How does a binder grip a surface where glutamates, which are costly to pull away from water, lie among nonpolar side chains and exposed backbone? This is the problem posed to a nanobody by the crp-type helix-turn-helix domain of SdrP, a transcriptional regulator from Thermus thermophilus.

Target sequence: QRLKNRMAAALLELSETPLAHEEEGKVVLKATHDELAAAVGSVRETVTKVIGELAREGYIRSGYGKIQLLDLK

Starting nanobody: EVQLLESGGGEVQPGGSLRLSCAASGFTLDRHAMSWYRQAPGKQREWVSVITRSGFTLYAESVKGRFTISRDNAKNTLYLQMSSLRAEDTAVYYCAKERSLSRGSKAYWGQGTLVTVKP

The two are predicted to dock like this:
Amino acid sequence: QRLKNRMAAALLELSETPLAHEEEGKVVLKATHDELAAAVGSVRETVTKVIGELAREGYIRSGYGKIQLLDLK
Amino acid sequence: EVQLLESGGGEVQPGGSLRLSCAASGFTLDRHAMSWYRQAPGKQREWVSVITRSGFTLYAESVKGRFTISRDNAKNTLYLQMSSLRAEDTAVYYCAKERSLSRGSKAYWGQGTLVTVKP
């Protein structure tokens, strides 16, 4: 899915910003779904769905205002 | 060698404007996330704004609507346009080449430029 690929790229790019920090050796991103929507040119509802897809596929762990990057390429 | 040189600081009245510049050398500016930070006397350094590689911009809540980060890739220069300045904006402002947590690259900092907003 093209939006899913754009979201993965945006998450990696945002990991280079102060929104990202390390928790227990993992990169954790504090970003809202509205900020992510702006980054990929989409709307909040669609971003929430795509984030859920990435989490189910094991690329990230999502919860409570955080996105932990696991195996994102 | 990575170098970042800030300029444009000075004294300004409340409500005034300044534009800060950061000349970068030793790397291509638009291939990295670039930030402004500031440090007020007796305070910890705080993040102000970032522009990502693709050009997306983010701001600390305290400066949203008053500050604008931008870059000129032909001049390899980062800017911070500051408006509606307040006394609490007084600080040394630093340009930074952000680290990449996913790739492990190191952050680099400039020496800073002083902005003083008079009482």

Every structure here is computed, and every effect on binding is a prediction rather than a measurement. Each variant edits the baseline, the best binder so far. Numbering is sequential along each chain, not an antibody scheme.

## Variant 1: E98R

How does E98R, in CDR3, affect recognition of the target?

Prediction: Recognition suffers. The binder's glutamate rests against target P18, whereas arginine only grazes the target's E16, T17 and P18. A long, positive side chain seems ill suited to this spot, despite the acid nearby.

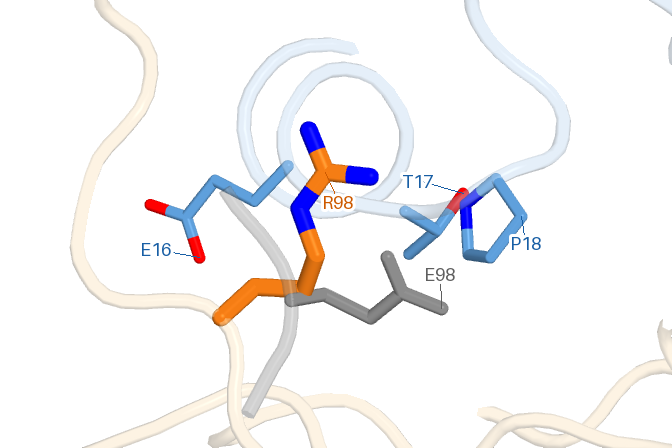
E98R beside target E16, T17 and P18, with the old side chain gray, the new one orange and target residues blue. Each close-up shows one of several predicted models, with close polar atoms joined by dashes; the text counts only contacts that most of the models share.

## Variant 2: T52H and R103K

Do T52H in CDR2 and R103K in CDR3 disrupt association?

Prediction: Yes, severely, and no reliable bound arrangement emerges. Binder T52 had hydrogen-bonded to and packed against target E13, while binder R103 merely brushed target E16. Replacing the compact threonine is the likelier cause, though the edits are not separated.

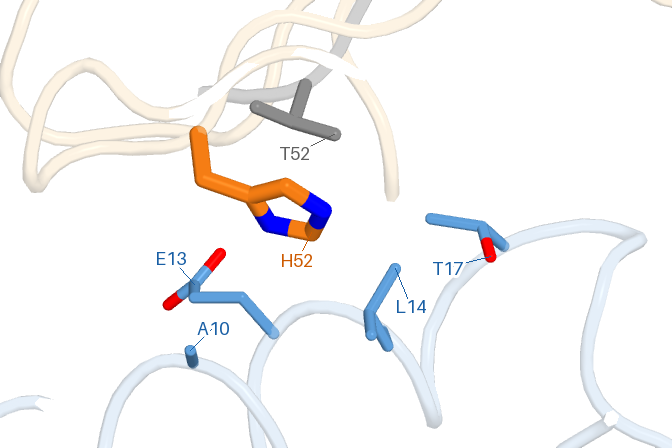
T52H with target A10, E13, L14 and T17.

## Variant 3: R53K

Is binding diminished by R53K in CDR2?

Prediction: No, it is essentially undiminished. Lysine gives up arginine's backbone hydrogen bond to target E13 and salt bridge with target E16. New contacts, including binder F56 against target L14, may compensate. The baseline keeps R53.

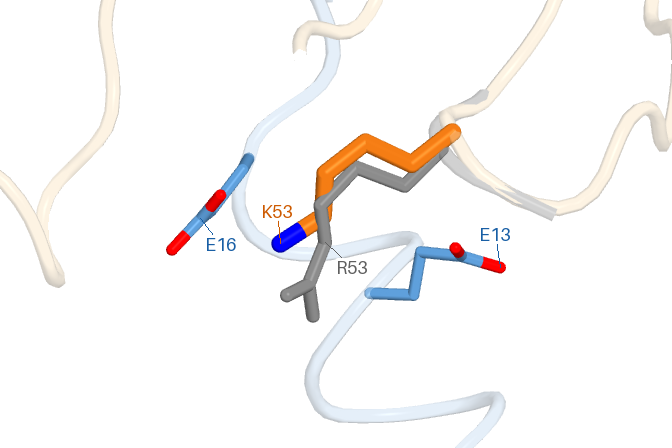
R53K with target E13 and E16.

## Variant 4: R53P and E98D

Do R53P and E98D together damage the interface?

Prediction: No, they likely benefit binding greatly, and both enter the baseline. Proline trades arginine's polar bonds for packing against target E13, and the shorter aspartate touches target T17 as well as P18. Binder F56 gains contact with target A9, E13 and V40. Proline may stiffen CDR2 and aspartate may fit more snugly, but neither can be credited alone.

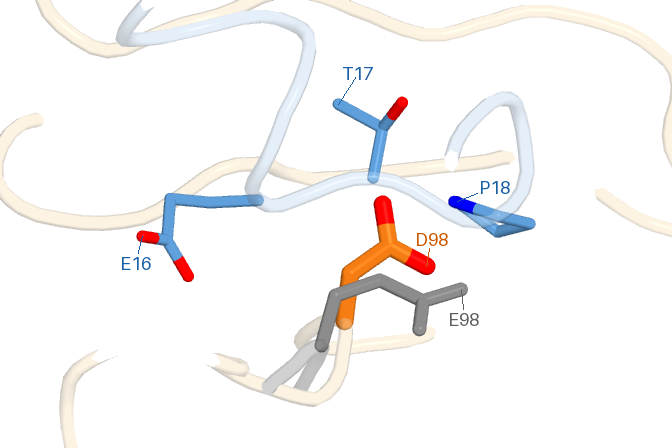
E98D with target E16, T17 and P18.

## Variant 5: F56W

What does F56W, in CDR2, do to recognition?

Prediction: Recognition suffers. Phenylalanine lies across target R6, A9, A10, E13, A39 and V40. Tryptophan adds a hydrogen bond to the target's A39 backbone but loses R6 and V40, and binder T52 stops packing against target E13. The larger ring may be too bulky for this helical surface.

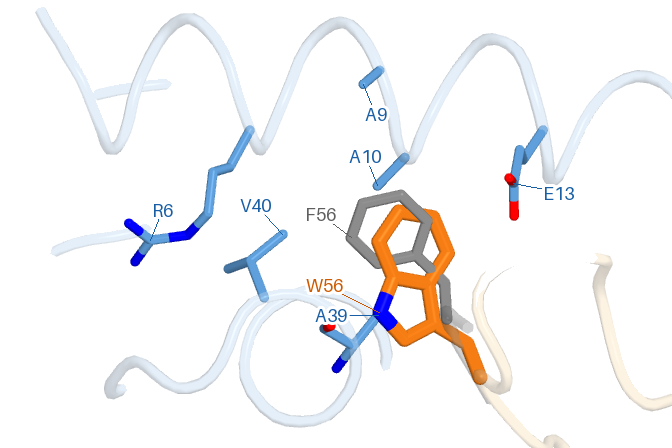
F56W with target R6, A9, A10, E13, A39 and V40.

## Variant 6: A33L

Does A33L, in CDR1, disrupt association?

Prediction: Yes, association is disrupted. Leucine presses against target E16 and T17, which alanine only skims, but the binder's framework residues Y37 and W47 lose target P18. The added bulk plausibly props the surfaces apart.

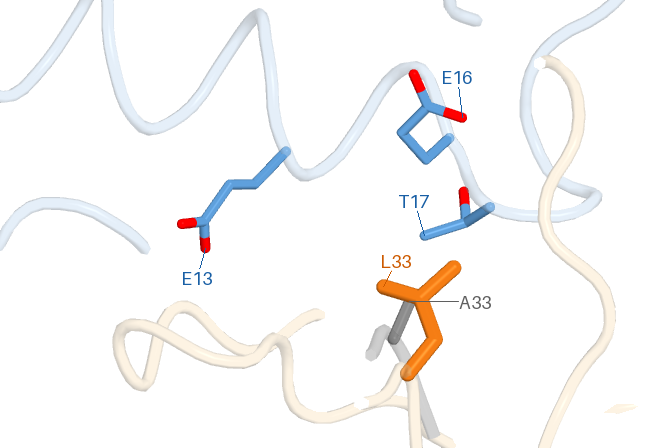
A33L with target E13, E16 and T17.

## Variant 7: L58A and L101P

Is binding diminished with L58A in CDR2 and L101P in CDR3?

Prediction: Yes, it is diminished. Alanine surrenders most of leucine's contact with target L14 and L19. Proline, which has no amide hydrogen, loses a backbone hydrogen bond to target E16, along with packing against target E22 and V27. The binder also shifts, making the cost hard to assign.

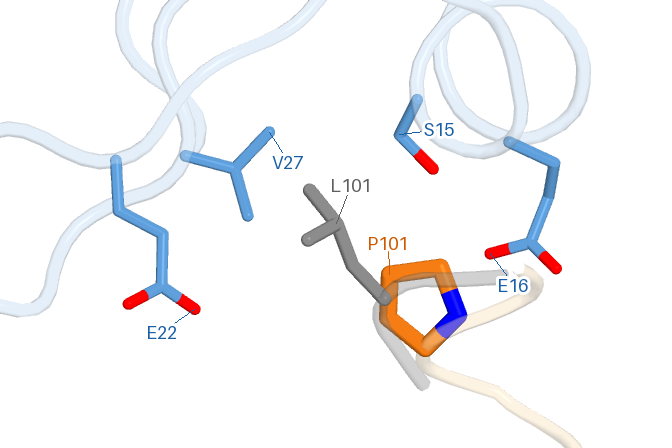
L101P with target S15, E16, E22 and V27.

## Variant 8: F56L

Would F56L damage the interface?

Prediction: No, it likely benefits binding slightly, and it joins the baseline. Leucine keeps only target A10 and A39 from phenylalanine's broader footprint, while binder R99 gains a hydrogen bond to the target's S15 backbone. A smaller nonpolar group may settle more easily against these alanines.

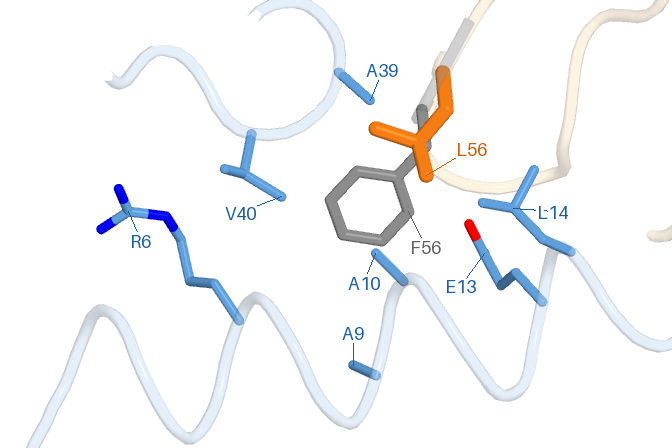
F56L amid target residues including A10, E13 and A39.

## Variant 9: S54R

How does recognition respond to S54R in CDR2?

Prediction: It suffers slightly. The backbone hydrogen bond to target E13 survives, but serine's side-chain bond gives way to simple packing. Binder K64 also loses its salt bridge with target E35. A well-placed hydroxyl appears to serve this site better than an opposite charge.

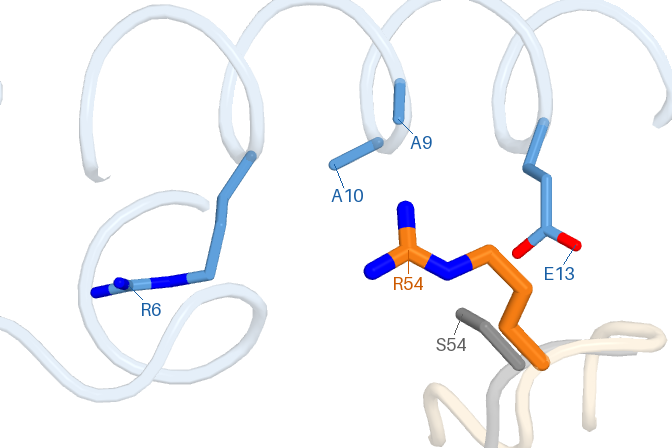
S54R with target R6, A9, A10 and E13.

## Variant 10: L58A

Does L58A alone disrupt association?

Prediction: No, association is about the same, and the baseline keeps L58. Here leucine packs only against target L19, which alanine scarcely reaches, so that contact seems to contribute little. This points toward L101P as the problem in variant 7, although the baseline has since changed.

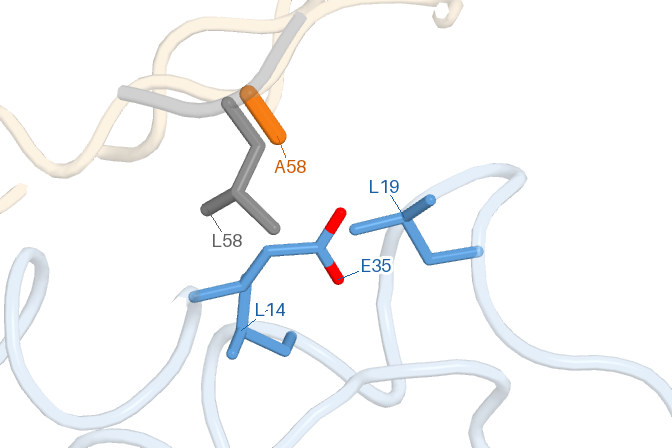
L58A with target L14, L19 and E35.

## Variant 11: T52Y and S54N

Is binding diminished in the variant with T52Y and S54N?

Prediction: Yes, sharply, and the binder cannot be placed with confidence. Both original side chains hydrogen-bond to target E13. As in variant 2, a ring at binder position 52 may crowd that glutamate, but each case includes a second edit.

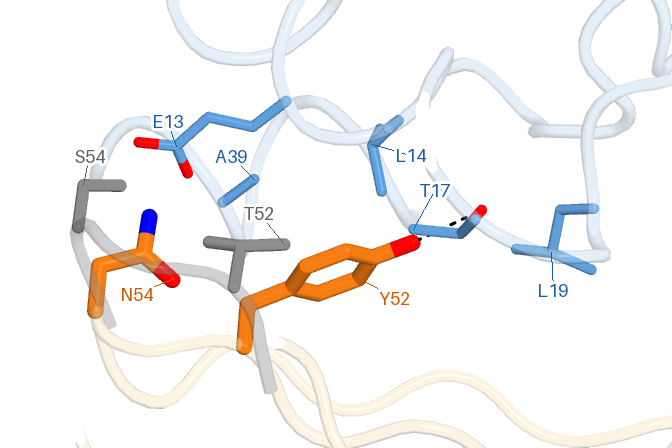
T52Y and S54N with target E13, L14, T17, L19 and A39.

## Variant 12: L101R

Does L101R harm the interface?

Prediction: Yes, binding likely suffers. Arginine gives up leucine's contact with target V27, forms a salt bridge with target E22 and bonds to the target backbone at S15 and A20. Binder R99 loses its bonds to those same two residues, suggesting that the arginines compete.

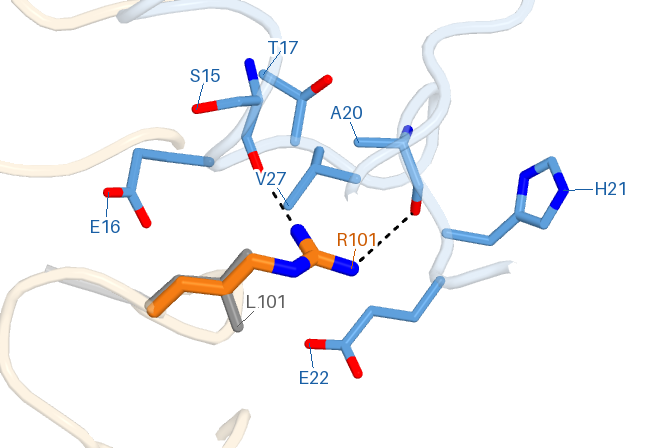
L101R amid target residues including S15, A20, E22 and V27.

## Variant 13: L101V and S102T

What effect do L101V and S102T have on recognition?

Prediction: Recognition suffers badly. Both CDR3 positions lose their backbone hydrogen bonds to target E16, though threonine keeps a side-chain bond. Valine meets target H21 instead of V27, and binder R99 releases target S15 and A20. Two side chains that branch close to the backbone may distort the loop.

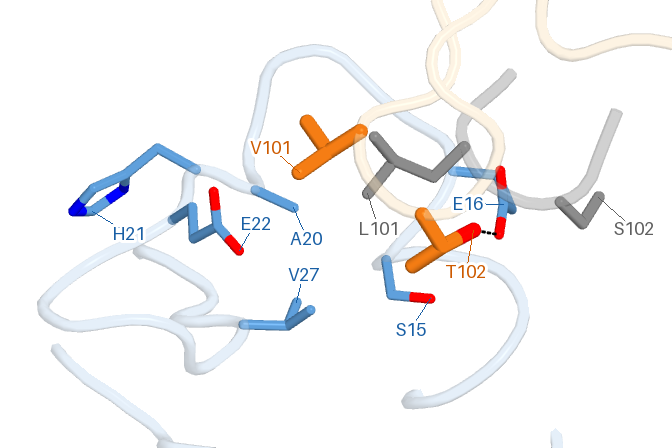
L101V and S102T near target E16, H21 and V27, with the old binder overlaid on the new pose.

## Variant 14: R99G and L101R

Do R99G and L101R disrupt association?

Prediction: Yes, association is disrupted. Glycine removes the side chain that bonds to the target backbone at S15, E16 and A20. The new arginine takes over the S15 and A20 bonds, yet removing its apparent rival brings no rescue. Lost packing against target V27 or a floppier CDR3 could be responsible.

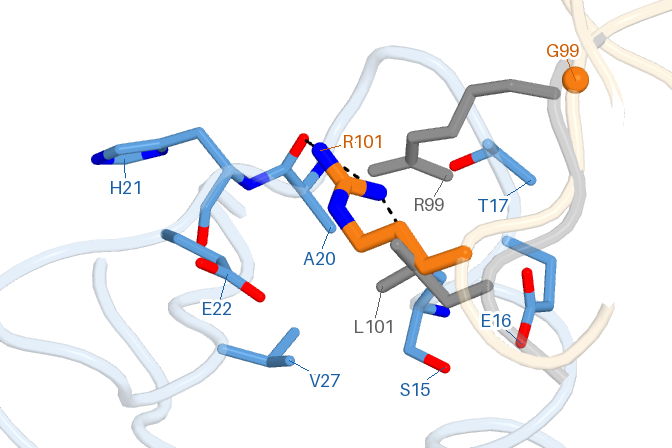
R99G and L101R amid target residues including S15, E16, A20 and V27.

## Variant 15: D98H

Is binding diminished in the D98H variant?

Prediction: Yes, greatly. Histidine still touches target P18, but binder R99 loses its bonds to target S15 and A20, and binder S100 its bond to target E16. The short aspartate may help hold its CDR3 neighbors in position.

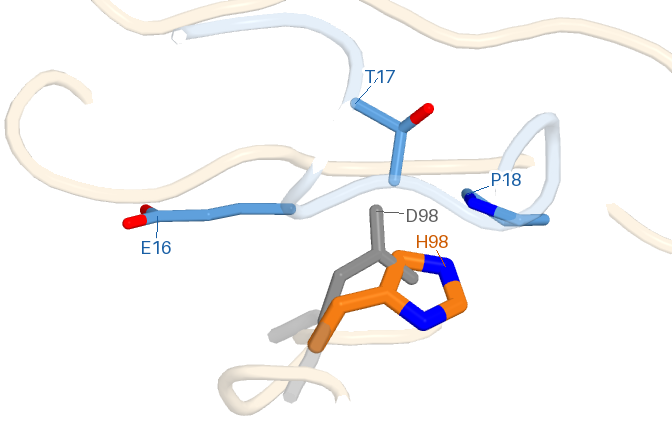
D98H with target E16, T17 and P18.

## Variant 16: L58F

Would L58F damage the interface?

Prediction: No, it likely benefits binding, and the baseline adopts it. Leucine reaches only target L19, whereas phenylalanine spans target L14, L19, E35 and A39. The ring seems to fill a largely nonpolar patch that leucine underuses, which would also explain why alanine costs so little.

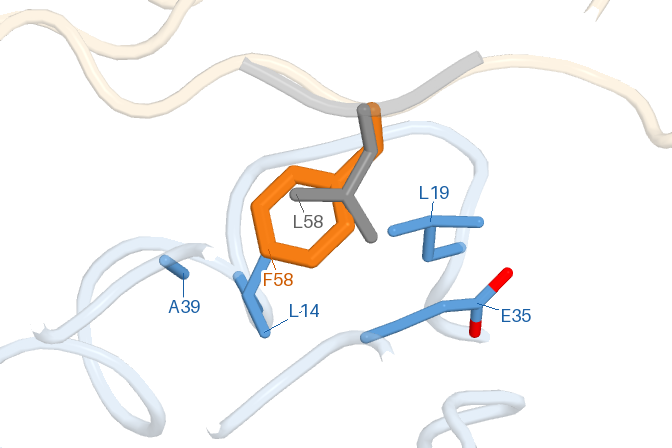
L58F with target L14, L19, E35 and A39.

## Variant 17: D98Y

How does D98Y affect recognition?

Prediction: Recognition suffers severely. Tyrosine extends the packing from target P18 to E16 and T17, but binder R99 loses its bonds to the target backbone at S15, E16 and T17. As with histidine, a ring appears to displace the neighboring arginine.

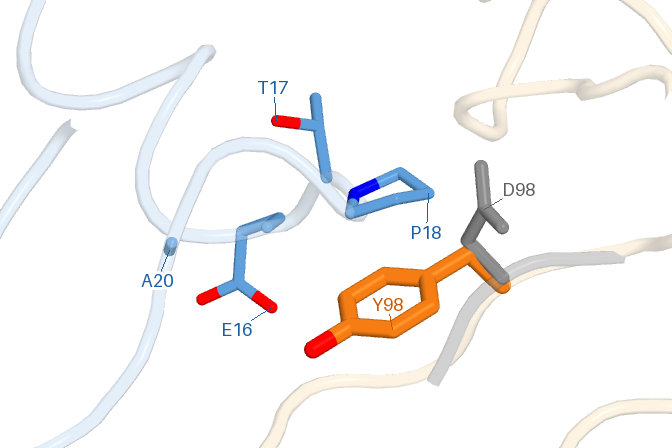
D98Y with target E16, T17, P18 and A20.

## Variant 18: Y59H

Does Y59H, in CDR2, disrupt association?

Prediction: No, association is essentially unaffected. Neither side chain makes lasting contact with the target, which probably explains the indifference. The baseline keeps Y59.

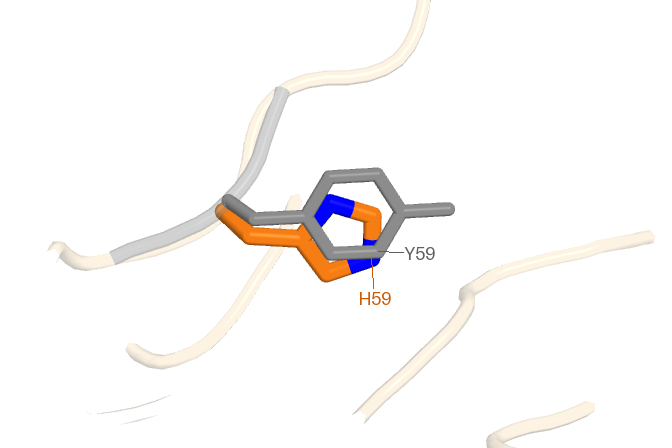
Y59H, with no target residue near enough to draw.

## Variant 19: D98F and R99Y

Is binding diminished by D98F with R99Y?

Prediction: Yes, greatly. Phenylalanine spreads from target P18 onto E16 and T17, but tyrosine replaces none of arginine's bonds to the target backbone at S15, E16, T17 and A20. Binder F58 also loses target E35 and A39. Either edit could be costly.

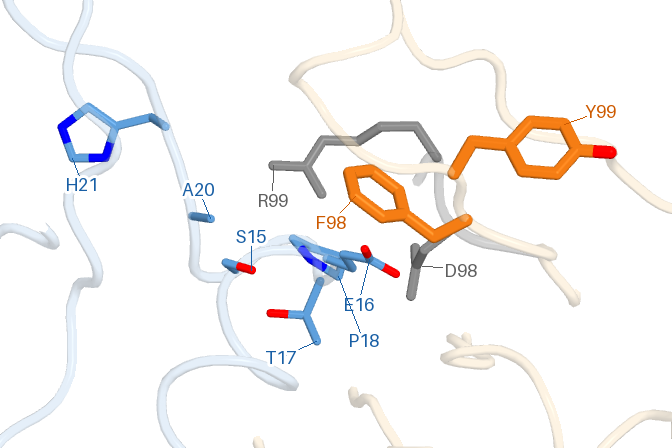
D98F and R99Y with target S15, E16, T17, P18, A20 and H21.

## What the predictions favor

The best design carries R53P, F56L, L58F and E98D. Its interface is modeled with confidence, and it is predicted to bind far better than the start.

Final nanobody: EVQLLESGGGEVQPGGSLRLSCAASGFTLDRHAMSWYRQAPGKQREWVSVITPSGLTFYAESVKGRFTISRDNAKNTLYLQMSSLRAEDTAVYYCAKDRSLSRGSKAYWGQGTLVTVKP

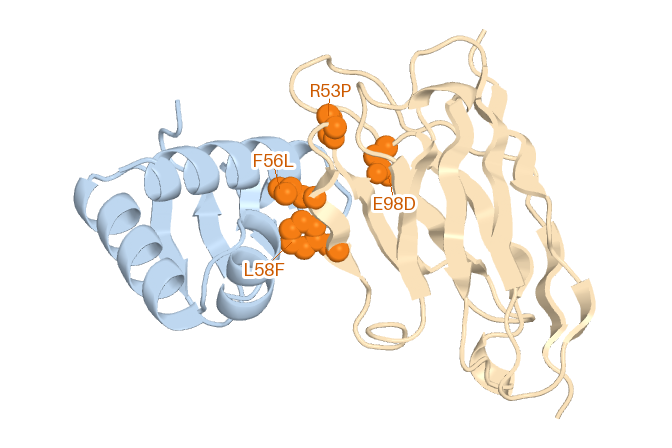
The whole final complex, with the target pale blue, the binder pale orange and side chains that differ from the start as orange spheres.

In the binder's CDR2, the predictions favor small hydroxyl groups at T52 and S54 to bond with target E13. Nonpolar residues do best when sized to their patch: leucine at 56 against target A10 and A39, and phenylalanine at 58 across target L14, L19, E35 and A39. Proline at 53 is favored in combination with aspartate at 98.

In CDR3, they favor that short D98 beside target P18, which binder Y37 and W47 also cover. Binder R99 supplies hydrogen bonds to the target backbone, binder S100 and S102 bond to target E16, and binder L101 pairs a backbone bond to that glutamate with packing against target V27.

The predictions argue against rings or arginine at binder position 98, extra bulk at 33 or 56 and probably 52, and arginine at 101 or, more mildly, 54. Above all, they discourage adding contacts at the expense of the hydrogen bonds made by binder R99 and its neighbors.